Student: The target is an antibiotic biosynthesis monooxygenase from Actinomycetes: MSGAVKVLLYHRTGDVGGIEAAYHRVSRELAGVPGMLGNELLRSRHDPASFVVISTWESTAAFDEWEQGTEHKNTTAPLRPYRDGELARPFGIYEVTARY

The starting nanobody, numbered sequentially, is: QVQLVESGGGLVQVGGSLRLSCVVSGSVSGIYDIGWYRQAPGKRREMVADIFIFDYTSYAGSVKGRFTISRDNAKKTSYLQMNNVKPEDTGVYYCRLESSGEYWGQGTQVTVSS

Here is the predicted structure of the unmutated complex.
């Protein structure tokens, strides 16, 4: 897992059912994407309107290749309405440097 | 070294349209946030539109519904389509890129005349 990357996408909504449905739709279309190791929808226990979709990629190159592709951009469209509009940067990209 | 070159600025009449382009050149790994800012004389530079990973977008309230940001990753280019322009849209438009650092273009002048 050396070189693995975590990509966090921050969302804000009171429509829990809506974001969950969007997440499942997006995740089904992501099945089989080269280099994607998995993803999760997280809900904050401190702020119940705050959500994070976290995806794990085998490398920065794998993530960049998919993100720069043209047809895969439509795959994530269902989640865009739930973007956290209060954040100047509603995403984070982290390289995994340690793991147990 | 990363360079950003804006183009497409010029004189446009109120209610008209203009399309700005920003071409990214040089060695850059991953373009995660690219956007447009503008600065009118005597004012601070302000965000106009941003496009993030997965084509998430954000717009200043004053341009929502009139401006559209897009990008073409194969060409390393961002576009700002400006429709129904108003006098308050006059200013220098700057392209901003965030990857391993923050980069700015030199700007392109947009002047809206009646």
């Amino acid at each position: 897992m050396s070189g693995a990357v975590k990509v966090l996408l921050y969302h804000r909504t009171g429509d829990v059912g809506g974001i969950e449905a969007a997440y499942h739709r997006v995740s089904r279309e992501l099945a089989g994407v080269p280099g994607m190791l998995g993803n999760e929808l997280l809900r904050s226990r401190h702020d119940p309107a705050s959500f994070v979709v976290i995806s794990t990629w085998e490398s920065t190159a794998a993530f960049d290749e998919w993100e720069q592709g043209t047809e895969h951009k439509n795959t994530t469209a269902p989640l865009r309405p739930y973007r956290d509009g209060e954040l100047a940067r509603p995403f984070g990209i982290y390289e995994v440097t340690a793991r147990y | 070294q990363v360079q950003l070159v804006e183009s497409g600025g010029g004189l446009v009449q109120v209610g008209g349209s203009l399309r700005l382009s920003c071409v990214v050149s040089g060695s850059v790994s991953g373009i995660y946030d690219i956007g447009w800012y503008r600065q009118a004389p005597g004012k601070r530079r302000e965000m106009v539109a941003d496009i993030f990973i997965f084509d998430y977008t954000s717009y200043a309230g004053s341009v929502k519904g009139r401006f559209t940001i897009s990008r073409d990753n194969a060409k390393k280019t961002s576009y700002l389509q400006m429709n129904n322009v108003k006098p308050e849209d006059t200013g220098v438009y700057y392209c901003r890129l965030e990857s391993s650092g923050e980069y700015w273009g030199q700007g392109t002048q947009v002047t809206v005349s009646s």

Tutor: Every structure and binding effect here is a model's prediction, not an experimental finding.

Student: Take D to M at position 33, in the binder's CDR1, where the aspartate rests against target F91. What happens to binding?

Tutor: Predicted binding increases, and this mutant becomes the baseline. M33 has no steady contact itself, but binder Y56 reaches target L9 and binder R71 hydrogen-bonds to target H72, while binder Y32 leaves target F63. Removing a charge beside an aromatic ring may be what helps.

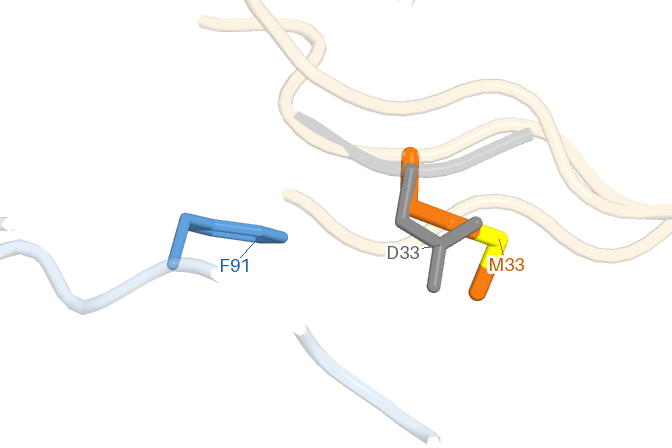
D to M at position 33 near F91, with the old side chain gray, the new one orange and target residues blue. Dashes in these pictures mark polar contacts in a single prediction; the text follows the consensus of the predictions, so the two can differ.

Student: Are I to L at position 53, F to S at 54 and E to D at 98 likely to be harmful together? In CDR2, I53 touches target L9, F63, E67, F91 and I93, and F54 touches L9, F63, W66, E67 and T76. In CDR3, E98 pairs with target R89.

Tutor: Yes, likely very harmful, with no reliable complex predicted. Altering two neighbours on a largely hydrophobic patch may spoil the fit, but the mutations can't be separated.

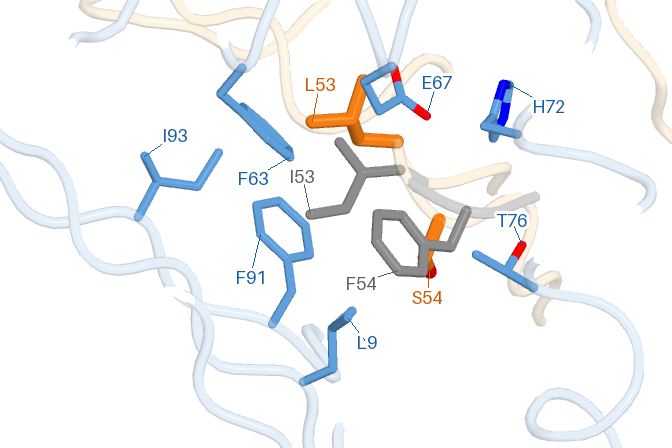
I to L at 53 and F to S at 54, overlaid on the baseline pose near target L9, F63 and F91.

Student: Keep, cut or indifferent: F to S at position 54, D to G at 55 and E to D at 102? F54 lies on that patch, D55 forms a salt bridge with target K73 and touches R80, and E102 has no lasting contact.

Tutor: Cut; predicted binding worsens greatly, and the model can't place the binder with confidence. Polar serine beside flexible glycine might unsettle CDR2.

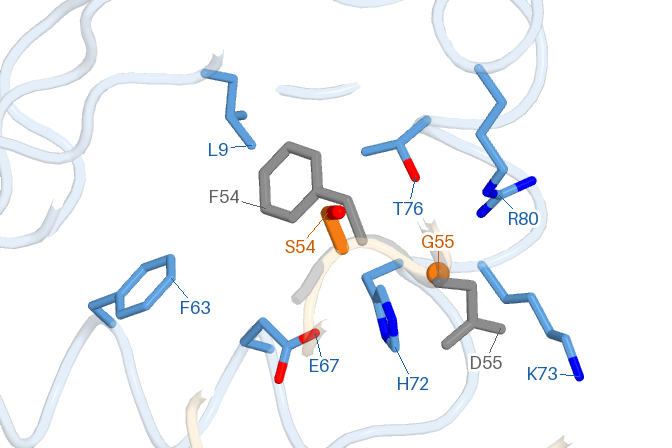
F to S at 54 and D to G at 55, overlaid on the baseline pose near target F63, K73 and R80.

Student: Is affinity gained or lost with S to R at position 29, I to T at 53 and Y to N at 56? S29 grazes target D64 and Q68, and I53 sits on the hydrophobic patch. Y56 hydrogen-bonds to target H11 and lies against L9, R80, R83 and P90.

Tutor: Much of the predicted affinity is lost, and no dependable pose remains. Threonine and asparagine are smaller and more polar, so they probably cover less of that surface, though the arginine could contribute too.

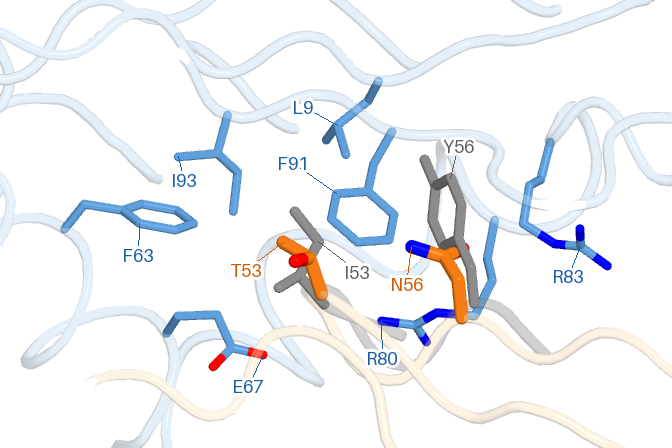
I to T at 53 and Y to N at 56, with target L9, F63, R80 and R83.

Student: Is complex formation favoured by F to I at position 54, Y to K at 56 and T to K at 57? F54 and Y56 make the contacts already described, and the T57 backbone hydrogen-bonds to target R83.

Tutor: It is strongly disfavoured in the prediction, which settles on no clear arrangement. Two lysines near target R80 and R83 plausibly bring repulsion, on top of losing two rings.

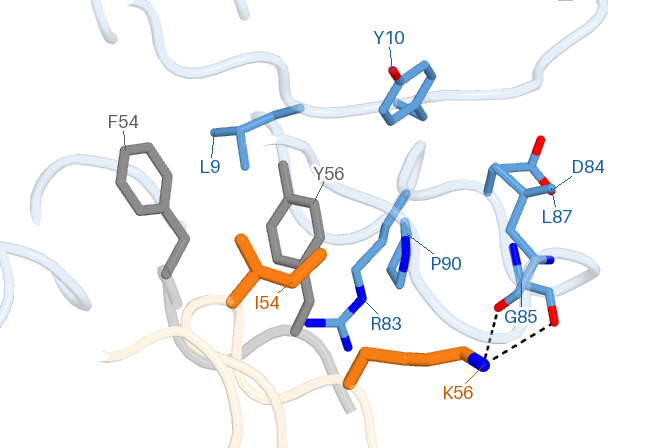
F to I at 54 and Y to K at 56, with target L9, R83 and P90.

Student: What happens with just I to Y at position 53, where isoleucine meets target L9, F63, E67, F91 and I93?

Tutor: Predicted binding decreases. Y53 gains a hydrogen bond to target D64 but loses L9, and the pose shifts. Binder G30 also bonds to D64, while binder Y32 loses both D64 and I93. The larger ring seems to fit only by displacing the binder.

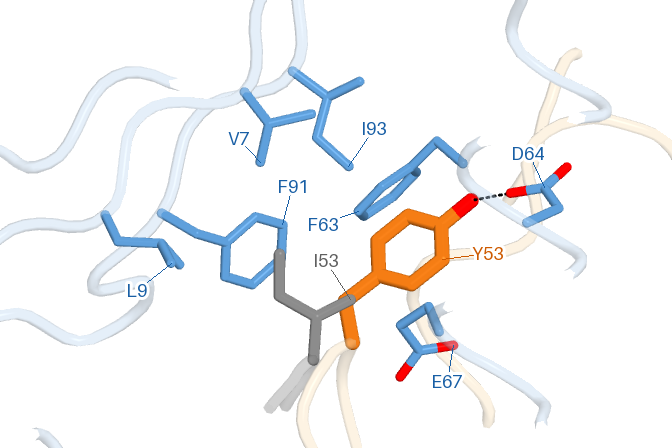
I to Y at 53, with target L9, F63, D64 and F91.

Student: Is D to Q at position 55 likely to be harmful, given the aspartate's salt bridge with target K73 and contact with R80?

Tutor: No, likely neutral, and the baseline stays. Q55 still touches both residues, without the salt bridge, and binder R71 and N73 lose hydrogen bonds to target H72 and G69. The charge pair apparently adds little.

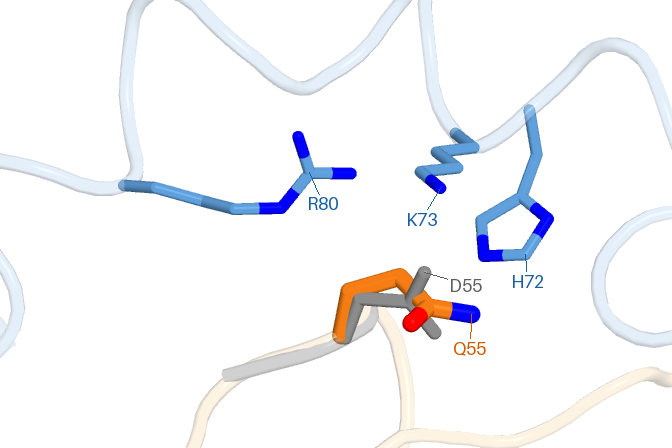
D to Q at 55, with target H72, K73 and R80.

Student: Give me a call on I to N at position 31, Y to M at 32 and F to D at 54. I31 brushes target E67 and Q68, Y32 hydrogen-bonds to D64 and touches F91 and I93, and F54 contacts the hydrophobic patch and E67.

Tutor: Cut; predicted binding is far worse, with no trustworthy pose. Aspartate would put a negative charge near target E67, and methionine lacks the tyrosine hydroxyl. Either could matter.

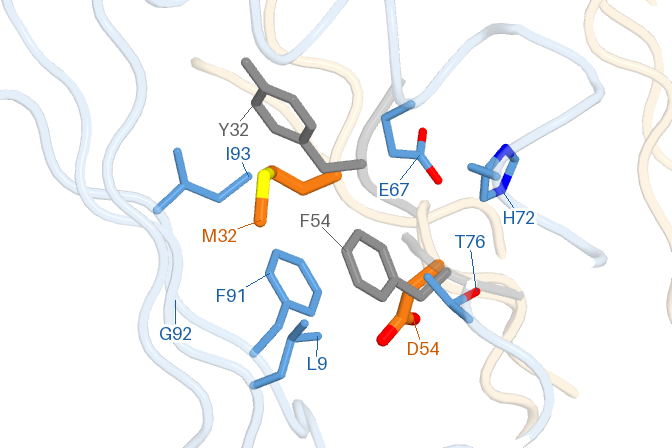
Y to M at 32 and F to D at 54, overlaid on the baseline pose near target E67, F91 and I93.

Student: Does affinity rise or fall with G to Q at position 30, F to D at 52 and D to G at 55? G30 skims target D64 and Q68, F52 rests on P90 and F91, and D55 pairs with K73.

Tutor: Predicted affinity falls sharply, and the binder's placement becomes uncertain. A carboxylate seems a poor partner for the nonpolar P90 and F91, although it isn't tested alone.

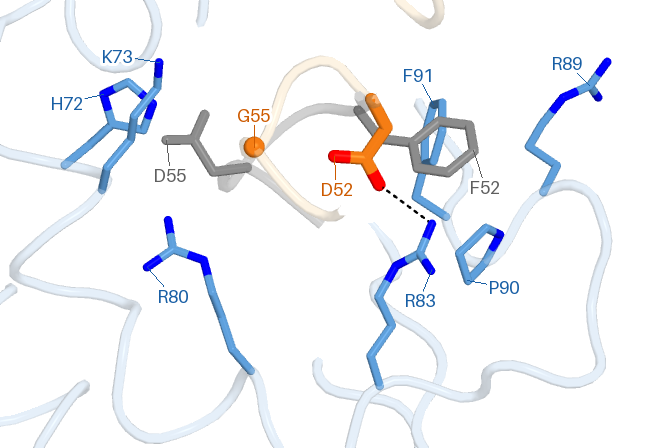
F to D at 52 and D to G at 55, with target K73, P90 and F91.

Student: Is the complex favoured or disfavoured by F to A at position 54? The ring touches target L9, F63, W66, E67 and T76, and the backbone hydrogen-bonds to E67 and R80.

Tutor: Favoured, by prediction, and this becomes the baseline. A54 keeps both backbone bonds, adds one to target T76 and still touches that residue. Binder Y32 regains target F63 and binder M33 meets F91, though binder R71 loses its bond to H72. A methyl group may let the backbone seat better. The ring is evidently dispensable, so its loss alone can't explain the earlier results.

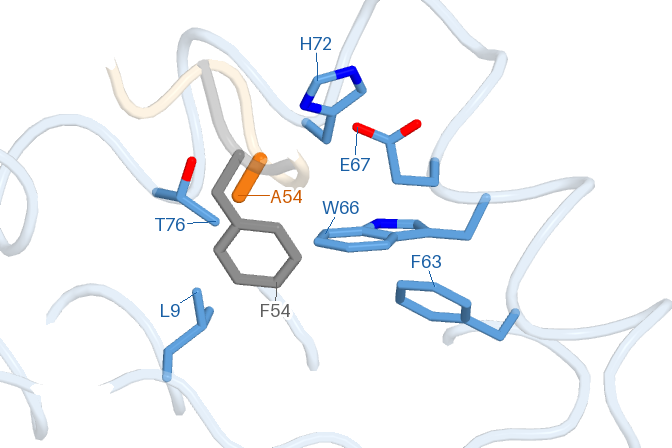
F to A at 54, with target F63, W66, E67 and T76.

Student: What follows from Y to P at position 32? The tyrosine hydrogen-bonds to target D64 and lies against F63, F91 and I93.

Tutor: Binding is predicted to decrease. P32 retains only F91, and binder I53 picking up target I93 doesn't compensate. Proline lacks the reach and the hydroxyl, and may also distort CDR1.

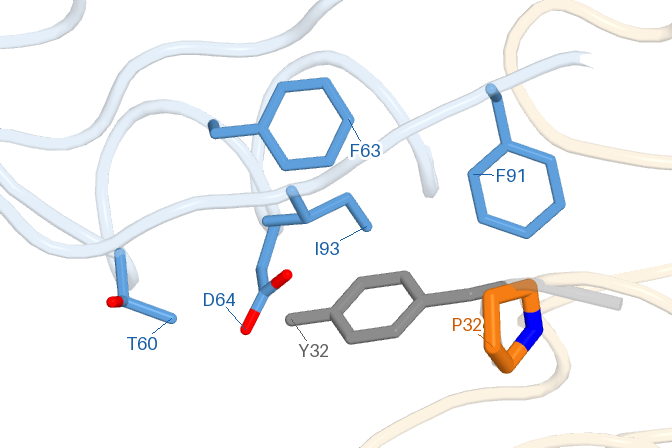
Y to P at 32, with target F63, D64, F91 and I93.

Student: Would Y to W at position 56 be harmful? The tyrosine touches target L9, H11, R80 and R83, with a hydrogen bond to H11.

Tutor: Yes, likely harmful. W56 adds target Y10 and P90 but loses R80 and the hydrogen bond. Binder M33 and A54 also lose their packing against target F91 and T76. Tyrosine's size and hydroxyl appear to suit this site better than extra bulk.

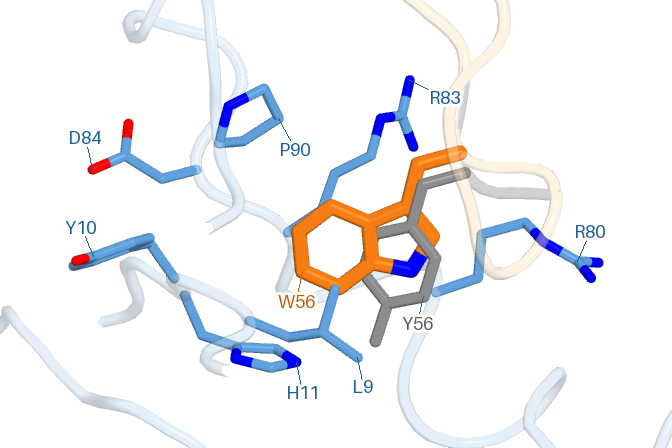
Y to W at 56, with target H11, R80, R83 and P90.

Student: Keep or cut G to Y at position 30, F to L at 52 and T to P at 57? G30 grazes target D64 and Q68, F52 covers P90 and F91, and the T57 backbone bonds to R83.

Tutor: Cut; predicted binding worsens. Y30 meets target D64, and L52 adds R83, which also gains a salt bridge from binder D50 and a backbone bond from Y56. However, P57 hardly reaches R83, and binder Y32 and D55 lose target F63 and K73. Proline may strain CDR2, but the contacts don't identify a culprit.

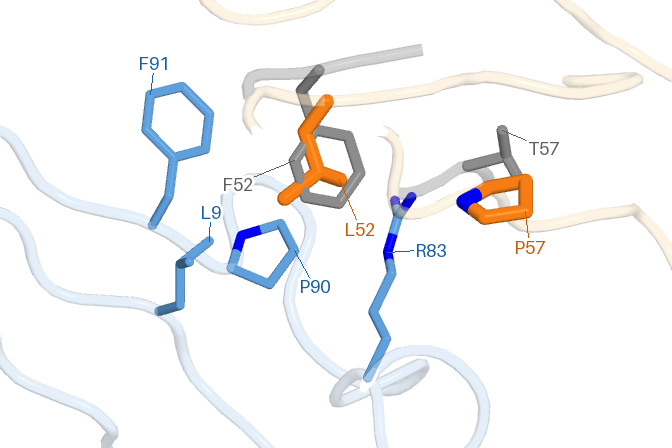
F to L at 52 and T to P at 57, with target R83, P90 and F91.

Student: Is affinity gained or lost with M to I at position 33, A to K at 54 and D to G at 55? M33 touches target F91, A54 bonds through its backbone to E67, T76 and R80, and D55 pairs with K73.

Tutor: The predicted loss is large, leaving no credible pose. Lysine may bury a charge where alanine fits. Every mutant with G55 has also fared badly, though always alongside other mutations.

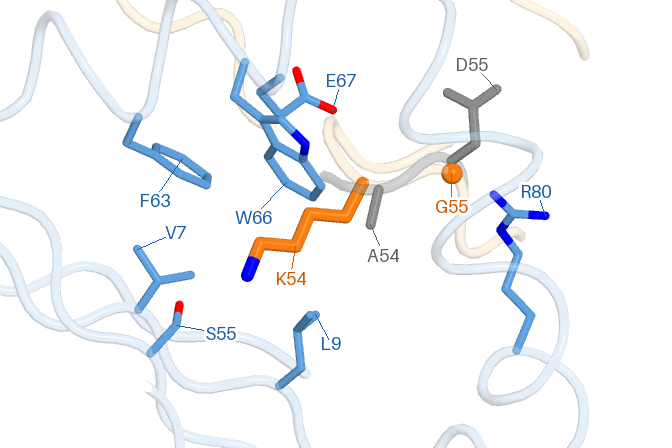
A to K at 54 and D to G at 55, overlaid on the baseline pose near target F63, W66 and R80.

Student: Is the complex favoured by G to K at position 30, F to M at 52 and E to D at 98? G30 lightly touches target D64 and Q68, F52 sits on P90 and F91, and E98 pairs with R89.

Tutor: It is predicted to be favoured, giving a new baseline. K30 lies against D64 and Q68, M52 adds target R83, and D98 keeps the salt bridge. Binder A54 reaches target W66, while binder D50 and Y56 engage R83. Losses include the T57 bond to R83 and the Y32 contact with F63. Lysine may suit the acidic D64, and methionine may make room for R83. No mutation gets sole credit, and similar R83 contacts also appear in the less favourable L52 mutant.

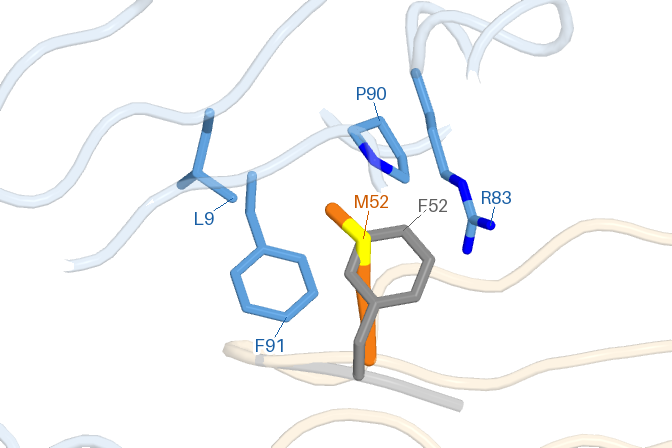
F to M at 52, with target R83, P90 and F91.

Student: What happens with D to G at position 50, where the CDR2 aspartate forms a salt bridge with target R83?

Tutor: Predicted binding decreases greatly, with no convincing complex. The charge pair probably matters, though glycine might also destabilize the binder locally.

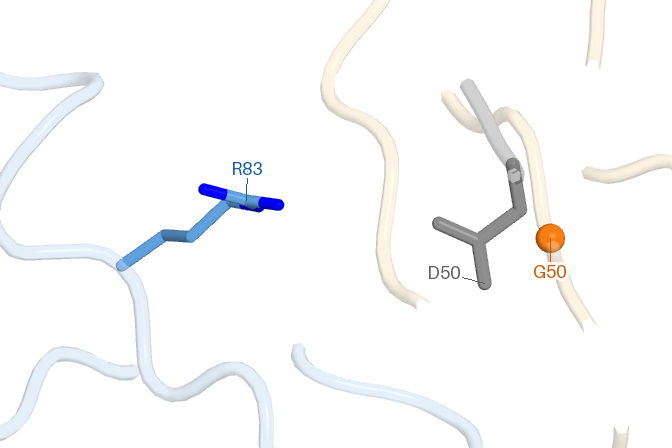
D to G at 50, with target R83.

Student: Which design is best overall?

Tutor: The one carrying K30, M33, M52, A54 and D98, predicted to bind far better than the start: QVQLVESGGGLVQVGGSLRLSCVVSGSVSKIYMIGWYRQAPGKRREMVADIMIADYTSYAGSVKGRFTISRDNAKKTSYLQMNNVKPEDTGVYYCRLDSSGEYWGQGTQVTVSS

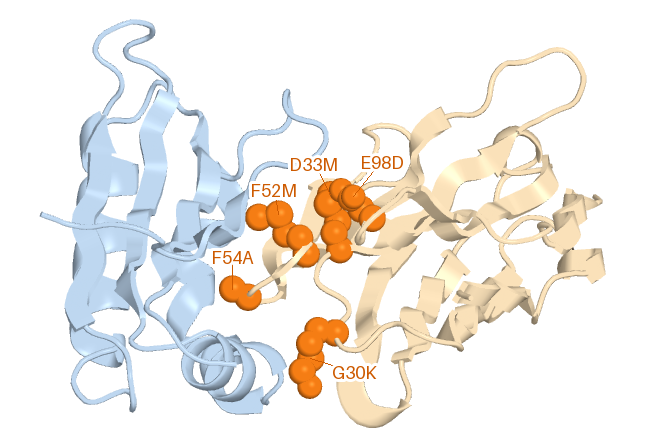
The final complex, target pale blue and binder pale orange, with side chains that differ from the start as orange spheres.

Student: What does this target want from a binder?

Tutor: The predictions favor an interface carried mainly by CDR2. Isoleucine at 53 fits target L9, F63 and F91, and alanine at 54 accompanies backbone bonds to E67, T76 and R80. Tyrosines at 32 and 56 combine packing with hydrogen bonds to target D64 and H11. Aspartates at 50 and 98 pair with target R83 and R89, whereas the charge at 55 seems optional. Methionine suits 33 and, less certainly, 52, both beside target F91, and lysine at 30 has only shared credit.

They argue against larger rings at 53 or 56, proline at 32 and glycine at 50. On weaker evidence from combined mutations, avoid glycine at 55, proline at 57 and charged side chains at 52, 54 or 56.